Student: The target is a bacterial DUF6362 domain-containing protein, with this sequence: MQTIKQHEIDLILNNGIDHLDNLLAEACETEKMMPSVRVKQRLTHWMDYKTEWTAYGYSKGKSRLPKPTPKQIDRYDLVIEMLSEHCTLEERKLIWAVNHSGAFRDRGPQWSKIGKILHINYRTVKRRYLDALYKLWYTLKPNTQNIEHKVLPMQSNSLNNR

The starting minibinder is: SHGDEEENDRLIDELADILKDLKASATSPEAKQIVDQMEFIALLIFFRIQDHGHVHDPEVQEDVREFYELYDRYLALQ

Here is the predicted structure of the unmutated complex.
């Protein structure tokens, strides 16, 4: 049973979109703290392509960042699972691009460069990111008649500060 | 360095411009799948540049090669 998984999901539900945003950002930081040998294969799998790919010569060895804690790894694994289970391919690409580009960066995500690659305006990138987070937040709720999924409807303010 | 940042930006712009054209012209499911793969590799290149800071990194250059191999496959379908 995923007792740790349920605890983290309860935290997301109780603390709103802002917590989910922070968790996604932490997951990308955690990934950069890990050895990079398998990152390309994982991201390629998200594209659902059956492309054979070898990792020979792609690894750069150890990260210069601190090693992640066991709890950071647990939260990272949960994030990967949530994105795989509940997000479309386009939502996963967007969420990860945003948070990867912002990881360990004082100025936050590189919204304009992401928009250039995806061929959408940076304001549209931010809006679609928020929409994807809101959708993910809502799918984590129990199937009940509740309005709490909108407890913090203007979470975009904290995203803009990032 | 400053020159590396401009080179990085120039590469990203080049890949993005190609993708814009291919998205506009792709008609078959196979062509669209190749463009989706190319888009993902462009994001991977962006990630590696963020991690390494250098367009000349061997891993970045290998991804660029893969991007252009897919581009050749796309053109062969058209």
């Amino acid at each position: 049973m995923q007792t740790i998984k349920q605890h983290e999901i309860d935290l997301i539900l109780n603390n709103g979109i802002d917590h989910l945003d922070n968790l996604l950002a932490e997951a990308c930081e955690t990934e950069k703290m890990m050895p990079s040998v398998r990152v390309k294969q994982r991201l390629t799998h998200w594209m659902d392509y059956k492309t054979e790919w070898t990792a020979y010569g792609y690894s750069k060895g150890k990260s210069r960042l601190p090693k992640p804690t066991p709890k950071q790894i647990d939260r990272y694994d949960l994030v990967i699972e949530m994105l795989s289970e509940h997000c479309t391919l386009e939502e996963r690409k967007l969420i990860w691009a945003v948070n990867h580009s912002g990881a360990f960066r004082d100025r936050g995500p590189q919204w304009s460069k992401i928009g250039k690659i995806l061929h959408i305006n940076y304001r549209t990138v931010k809006r679609r990111y928020l929409d994807a987070l809101y959708k993910l937040w809502y799918t984590l709720k129990p199937n009940t008649q509740n309005i709490e999924h909108k407890v913090l409807p203007m979470q975009s303010n904290s995203l803009n500060n990032r | 360095s400053h020159g590396d940042e401009e080179e990085n930006d120039r590469l990203i712009d080049e890949l993005a411009d190609i993708l814009k054209d291919l998205k506009a012209s792709a008609t078959s499911p196979e062509a669209k799948q190749i463009v989706d793969q190319m888009e993902f590799i462009a994001l991977l290149i962006f990630f590696r540049i963020q991690d390494h800071g250098h367009v000349h990194d061997p891993e970045v250059q290998e991804d660029v090669r893969e991007f252009y191999e897919l581009y050749d496959r796309y053109l062969a379908l058209q």

Tutor: All the structures and binding effects here come from computation rather than measurement.

Student: What happens in the first round, with Glu39→Met in the binder's second helix?

Tutor: Glu39 forms a salt bridge with the target's Lys93 and touches Leu118, though it lies near the like-charged Glu90. The mutant is predicted to bind far worse. It has no reliable placement on the target, which suggests that the salt bridge outweighs any repulsion.

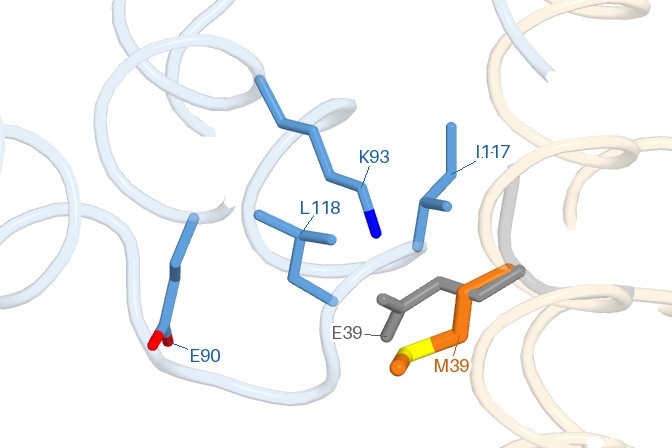
Glu39→Met near the target's Glu90, Lys93 and Leu118, with the old side chain gray, the new one orange and target residues blue. Only one of the repeated predictions is pictured each time, with dashes for its possible hydrogen bonds; the description keeps to bonds found in a majority of the models.

Student: What about Lys23→Leu, in the first helix?

Tutor: Lys23 rests against the target's His119. The mutant ranks about the same, so the parent sequence stays. Leucine only grazes Leu118 and His119, and this position probably contributes little.

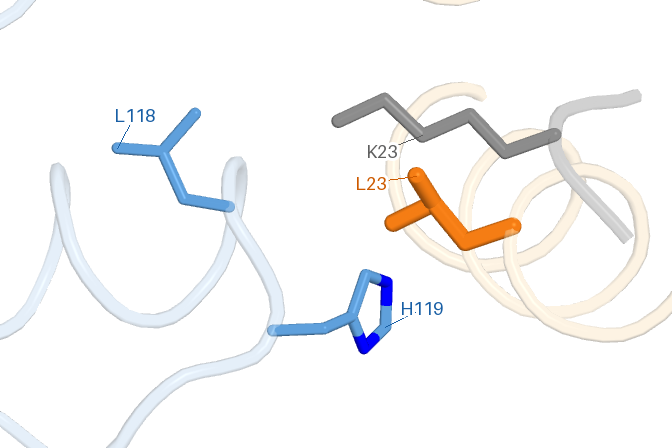
Lys23→Leu beside the target's Leu118 and His119.

Student: And Asp36→Ala, in the second helix?

Tutor: Asp36 has no persistent contact with the target. The mutant underperforms in silico and is dropped. Alanine picks up a contact with the target's Tyr49, so the contacts don't explain the loss.

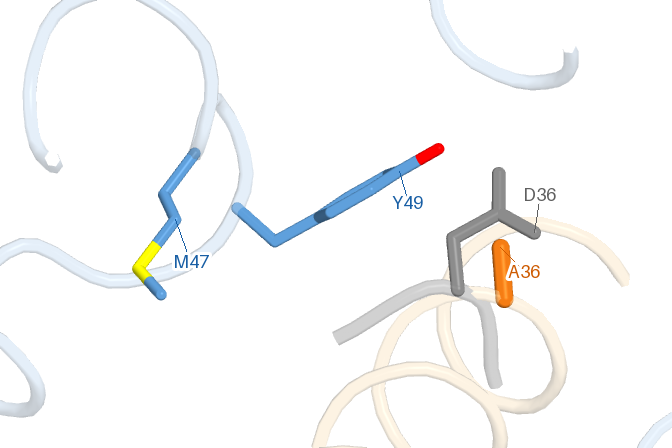
Asp36→Ala near the target's Met47 and Tyr49.

Student: How does Glu39→Phe fare?

Tutor: It replaces the glutamate that pairs with the target's Lys93 and touches Leu118. The predicted loss is large, and the binder finds no convincing position. As with methionine, a nonpolar side chain apparently cannot stand in for the charge.

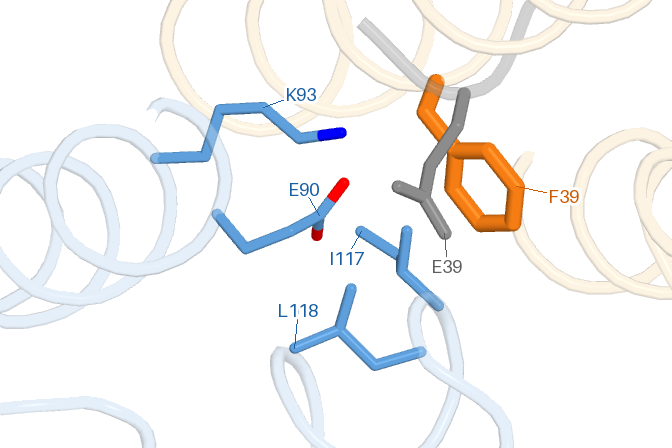
Glu39→Phe among the target's Glu90, Lys93 and Leu118.

Student: What does Phe47→Tyr do?

Tutor: Phe47, in the second helix, lies against the target's Trp96, Ala97 and His100. With tyrosine the design ranks far worse, and its placement becomes uncertain. The added hydroxyl may be too bulky or too polar for this spot.

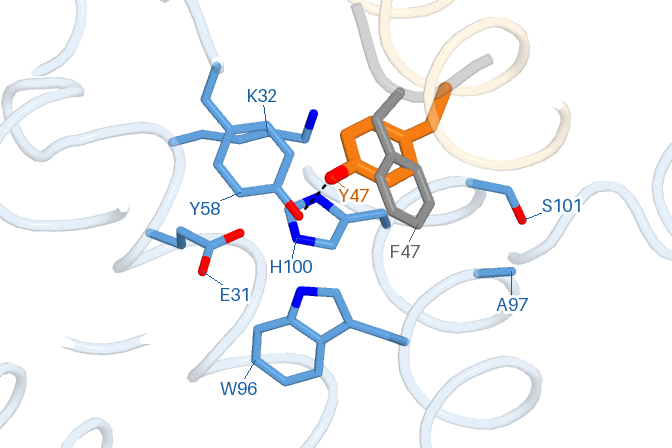
Phe47→Tyr by the target's Trp96, Ala97 and His100.

Student: And Leu43→Phe, a helical turn earlier?

Tutor: Leu43 touches the target's Lys93 and Ile117. The modelled interaction gets stronger, and this becomes the parent sequence. Phenylalanine keeps those partners and also reaches Ala97, Ile114 and Leu118, so the ring probably fills a hydrophobic pocket that leucine leaves partly empty.

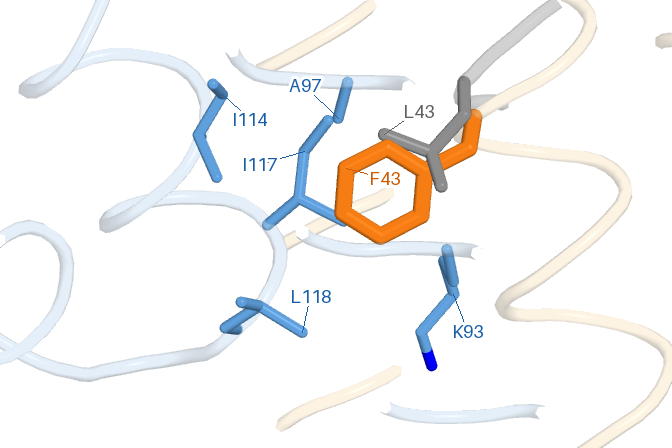
Leu43→Phe among the target's Lys93, Ala97, Ile114, Ile117 and Leu118.

Student: What comes of Asp9→Glu?

Tutor: Asp9, in the first helix, makes a salt bridge with the target's Lys113. The mutant underperforms badly in silico and is discarded. Glutamate pairs with Lys116 instead, the binder shifts, and its Phe46 loses touch with the target's Ile114. The longer side chain may favor a poorer alignment despite carrying the same charge.

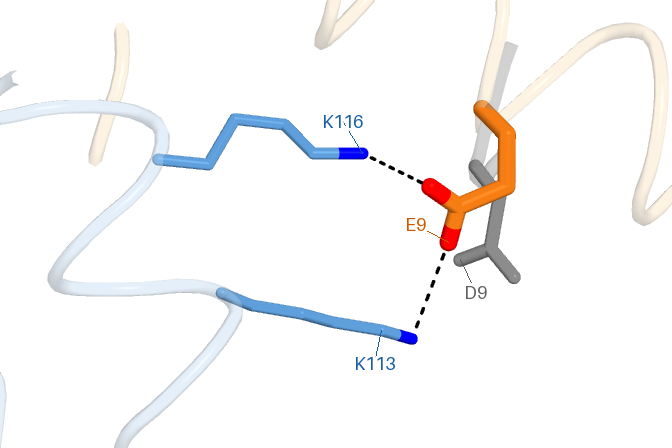
Asp9→Glu with the target's Lys113 and Lys116.

Student: How about Phe43→Tyr?

Tutor: Phe43 sits among the target's Lys93, Ala97, Ile114, Ile117 and Leu118. Predicted binding is far worse, with no dependable arrangement of the complex, so phenylalanine stays. Burying a hydroxyl without a hydrogen-bond partner is costly, which may be the trouble in this greasy pocket.

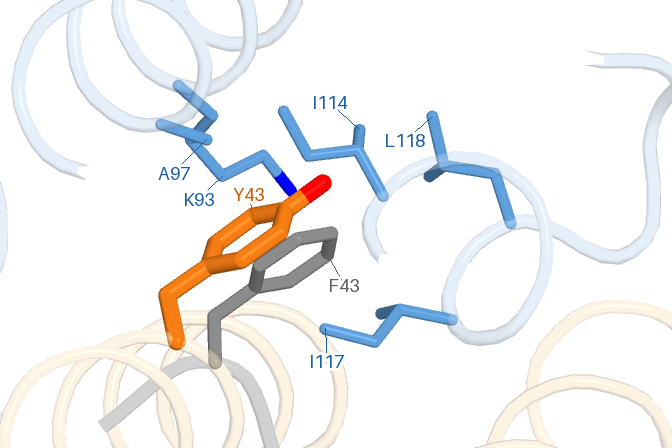
Phe43→Tyr among the target's Ala97, Ile114, Ile117 and Leu118.

Student: What happens with Phe46→Leu?

Tutor: Phe46, in the second helix, contacts the target's Ser101, Gln110, Lys113, Ile114 and Ile117. Leucine brings a predicted gain and joins the parent sequence. It retains only Gln110, Lys113 and Ile117, but the binder shifts: its Asp36 forms a salt bridge with the target's Lys93, its Phe40 meets Trp53, and its Ala42 meets Ile117. Some other contacts lapse, yet the smaller side chain may let the whole helix settle better.

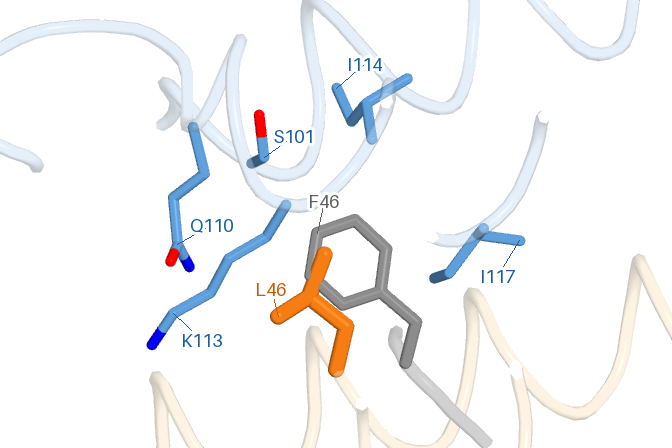
Phe46→Leu near the target's Gln110, Lys113 and Ile117.

Student: And Phe40→Met?

Tutor: Phe40 leans on the target's Met47, Trp53 and Lys93. The modelled interaction is essentially unchanged, and phenylalanine is retained. Methionine trades Trp53 for Trp96 while keeping the others, so either large hydrophobic side chain seems to serve.

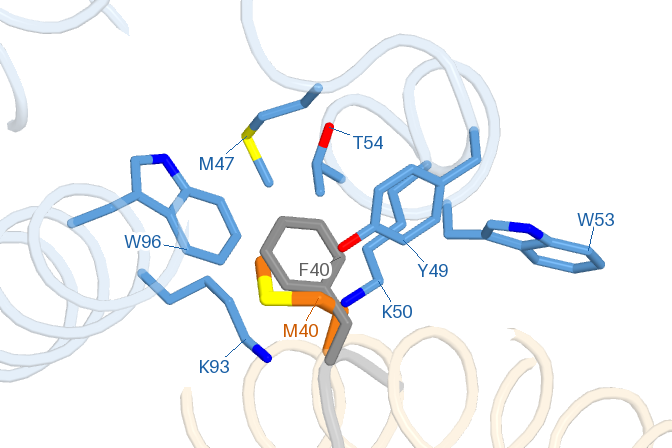
Phe40→Met near the target's Met47, Trp53, Lys93 and Trp96.

Student: What about Gly3→Glu?

Tutor: Gly3 is in a loop at the binder's N-terminus and has no lasting target contact. The mutant ranks level with the parent sequence and is not adopted. Glutamate finds no partner either, presumably being too far from the interface.

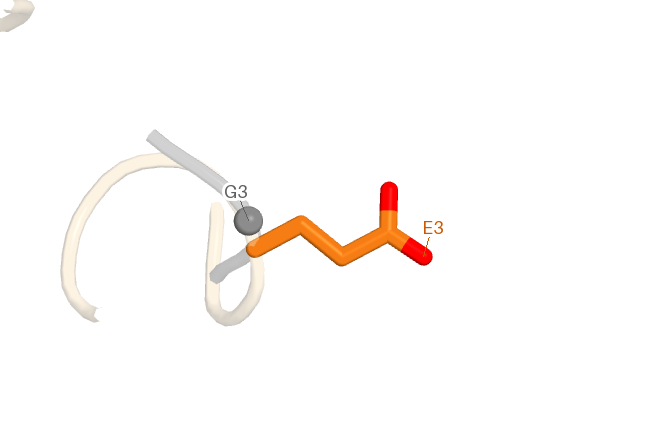
Gly3→Glu, with no target residue close enough to draw.

Student: How does Gln50→Val turn out?

Tutor: Gln50, late in the second helix, hydrogen-bonds to the target's Gln110 and to the backbone of its Ser101. The modelled interaction gets weaker, so glutamine stays. Valine still touches Gln110, but its short, nonpolar side chain cannot make those hydrogen bonds, which likely accounts for the loss.

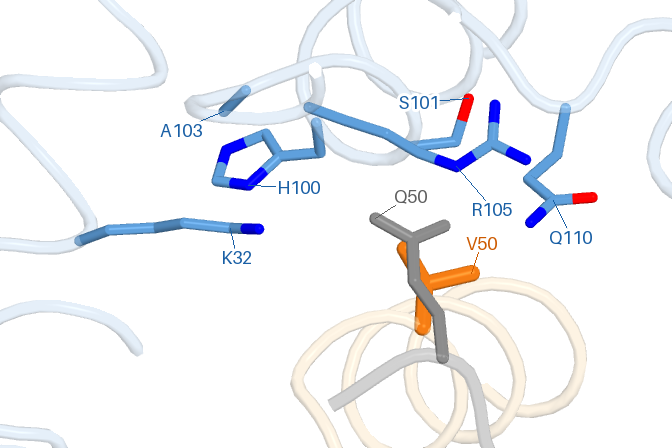
Gln50→Val near the target's Ser101 and Gln110.

Student: And Glu39→Asp?

Tutor: In the current parent sequence, Glu39 still pairs with the target's Lys93 and touches Leu118, close to Glu90. Aspartate is predicted to bind far worse, leaving the binder without a clear placement. Taken with methionine and phenylalanine, this suggests that the position needs both the negative charge and glutamate's reach.

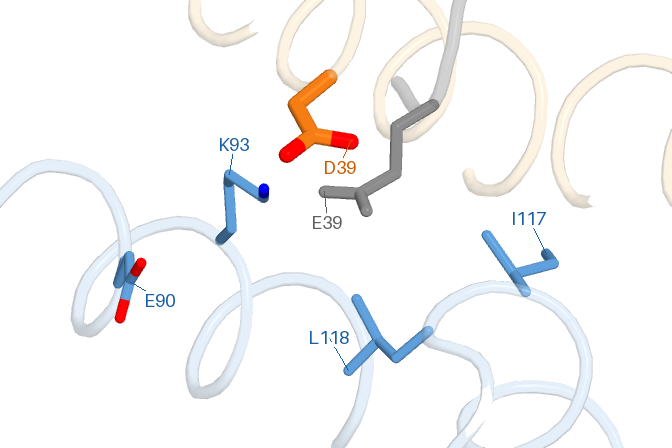
Glu39→Asp near the target's Glu90, Lys93 and Leu118.

Student: What does Phe47→Ile do?

Tutor: Phe47 now touches the target's Trp96, Ala97, His100 and Ser101. The mutant outperforms the parent sequence in silico and takes its place. Isoleucine keeps Trp96 and His100, while the binder's Asp36 gains a backbone hydrogen bond with the target's Lys93. Given the tyrosine result, a compact nonpolar side chain probably fits this site more comfortably than a ring.

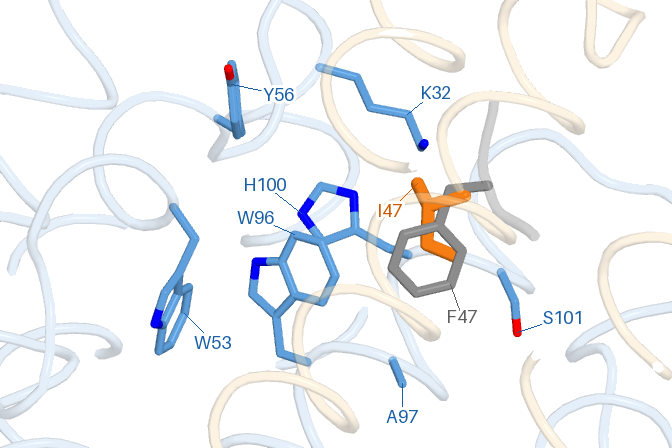
Phe47→Ile by the target's Trp96, Ala97, His100 and Ser101.

Student: And next door, Arg48→Tyr?

Tutor: Arg48 lies against the target's Tyr56. The mutation gives a large predicted loss and is rejected. Tyrosine keeps that contact and adds a hydrogen bond to the target's Ser59, so the contacts offer no explanation.

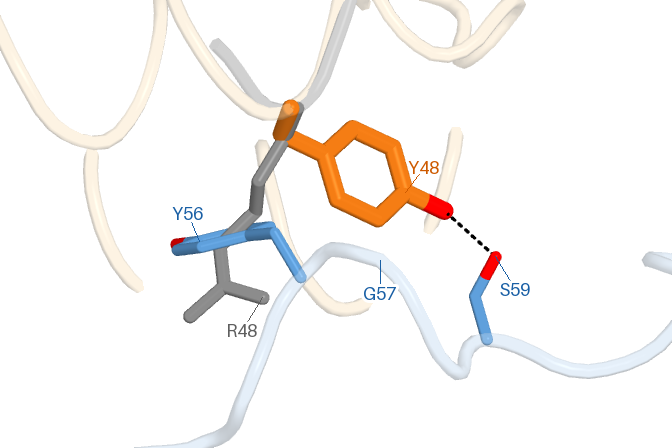
Arg48→Tyr near the target's Tyr56 and Ser59.

Student: How about Lys20→Gln?

Tutor: Lys20, in the first helix, touches the target's His119 and shares a backbone hydrogen bond with it. Predicted binding hardly moves, and lysine remains. Glutamine also touches and hydrogen-bonds to His119, so the positive charge seems dispensable.

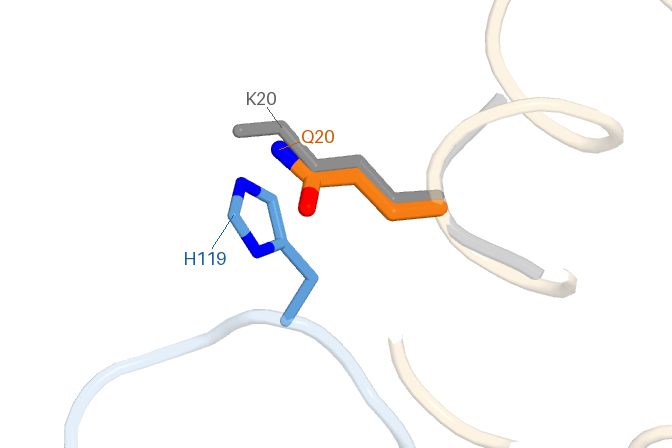
Lys20→Gln beside the target's His119.

Student: What happens with Glu62→Leu?

Tutor: Glu62, in the third helix, makes no consistent target contact. The two versions rank about equally, and the parent sequence is kept. Leucine doesn't engage the target either, which probably explains the indifference.

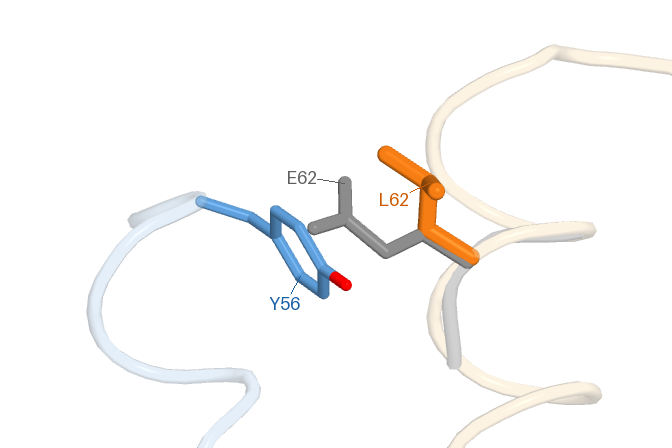
Glu62→Leu near the target's Tyr56.

Student: Which design is best overall?

Tutor: The one carrying Leu43→Phe/Phe46→Leu/Phe47→Ile. It ranks far better than the start, and its interface is predicted with confidence. Its sequence is: SHGDEEENDRLIDELADILKDLKASATSPEAKQIVDQMEFIAFLILIRIQDHGHVHDPEVQEDVREFYELYDRYLALQ

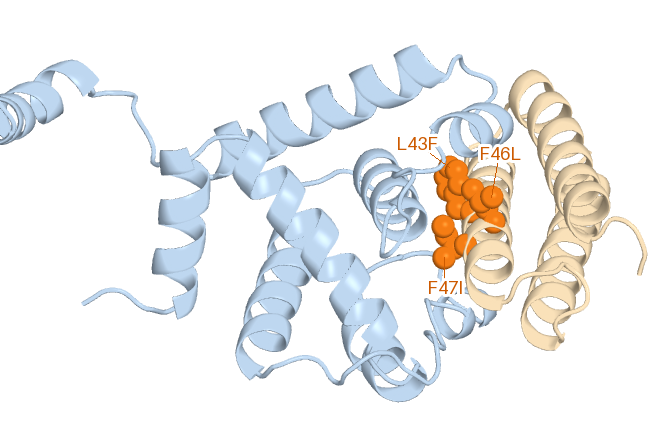
The final complex, with the target pale blue, the binder pale orange and the side chains that differ from the start as orange spheres.

Student: So what does this target want from a binder?

Tutor: The predictions favor a hydrophobic face on the binder's second helix, with each side chain sized to its site. Phe43 fills the pocket formed by the target's Ala97, Ile114, Ile117 and Leu118. Smaller aliphatic residues suit the neighboring sites: Leu46 against the target's Lys113 and Ile117, and Ile47 against its Trp96 and His100. Position 40 accepts phenylalanine or methionine.

Around that face, they favor polar residues of the right length: the binder's Glu39 for the target's Lys93, Asp9 for Lys113, and Gln50 for Ser101 and Gln110. Asp36 and Arg48 are also worth keeping, for less clear reasons, while binder positions 3, 20, 23 and 62 tolerate the mutations tried.

The predictions argue against tyrosine at 43, 47 or 48, against removing the charge at 39 or the hydrogen bonds at 50, and against treating aspartate and glutamate as interchangeable at 9 or 39.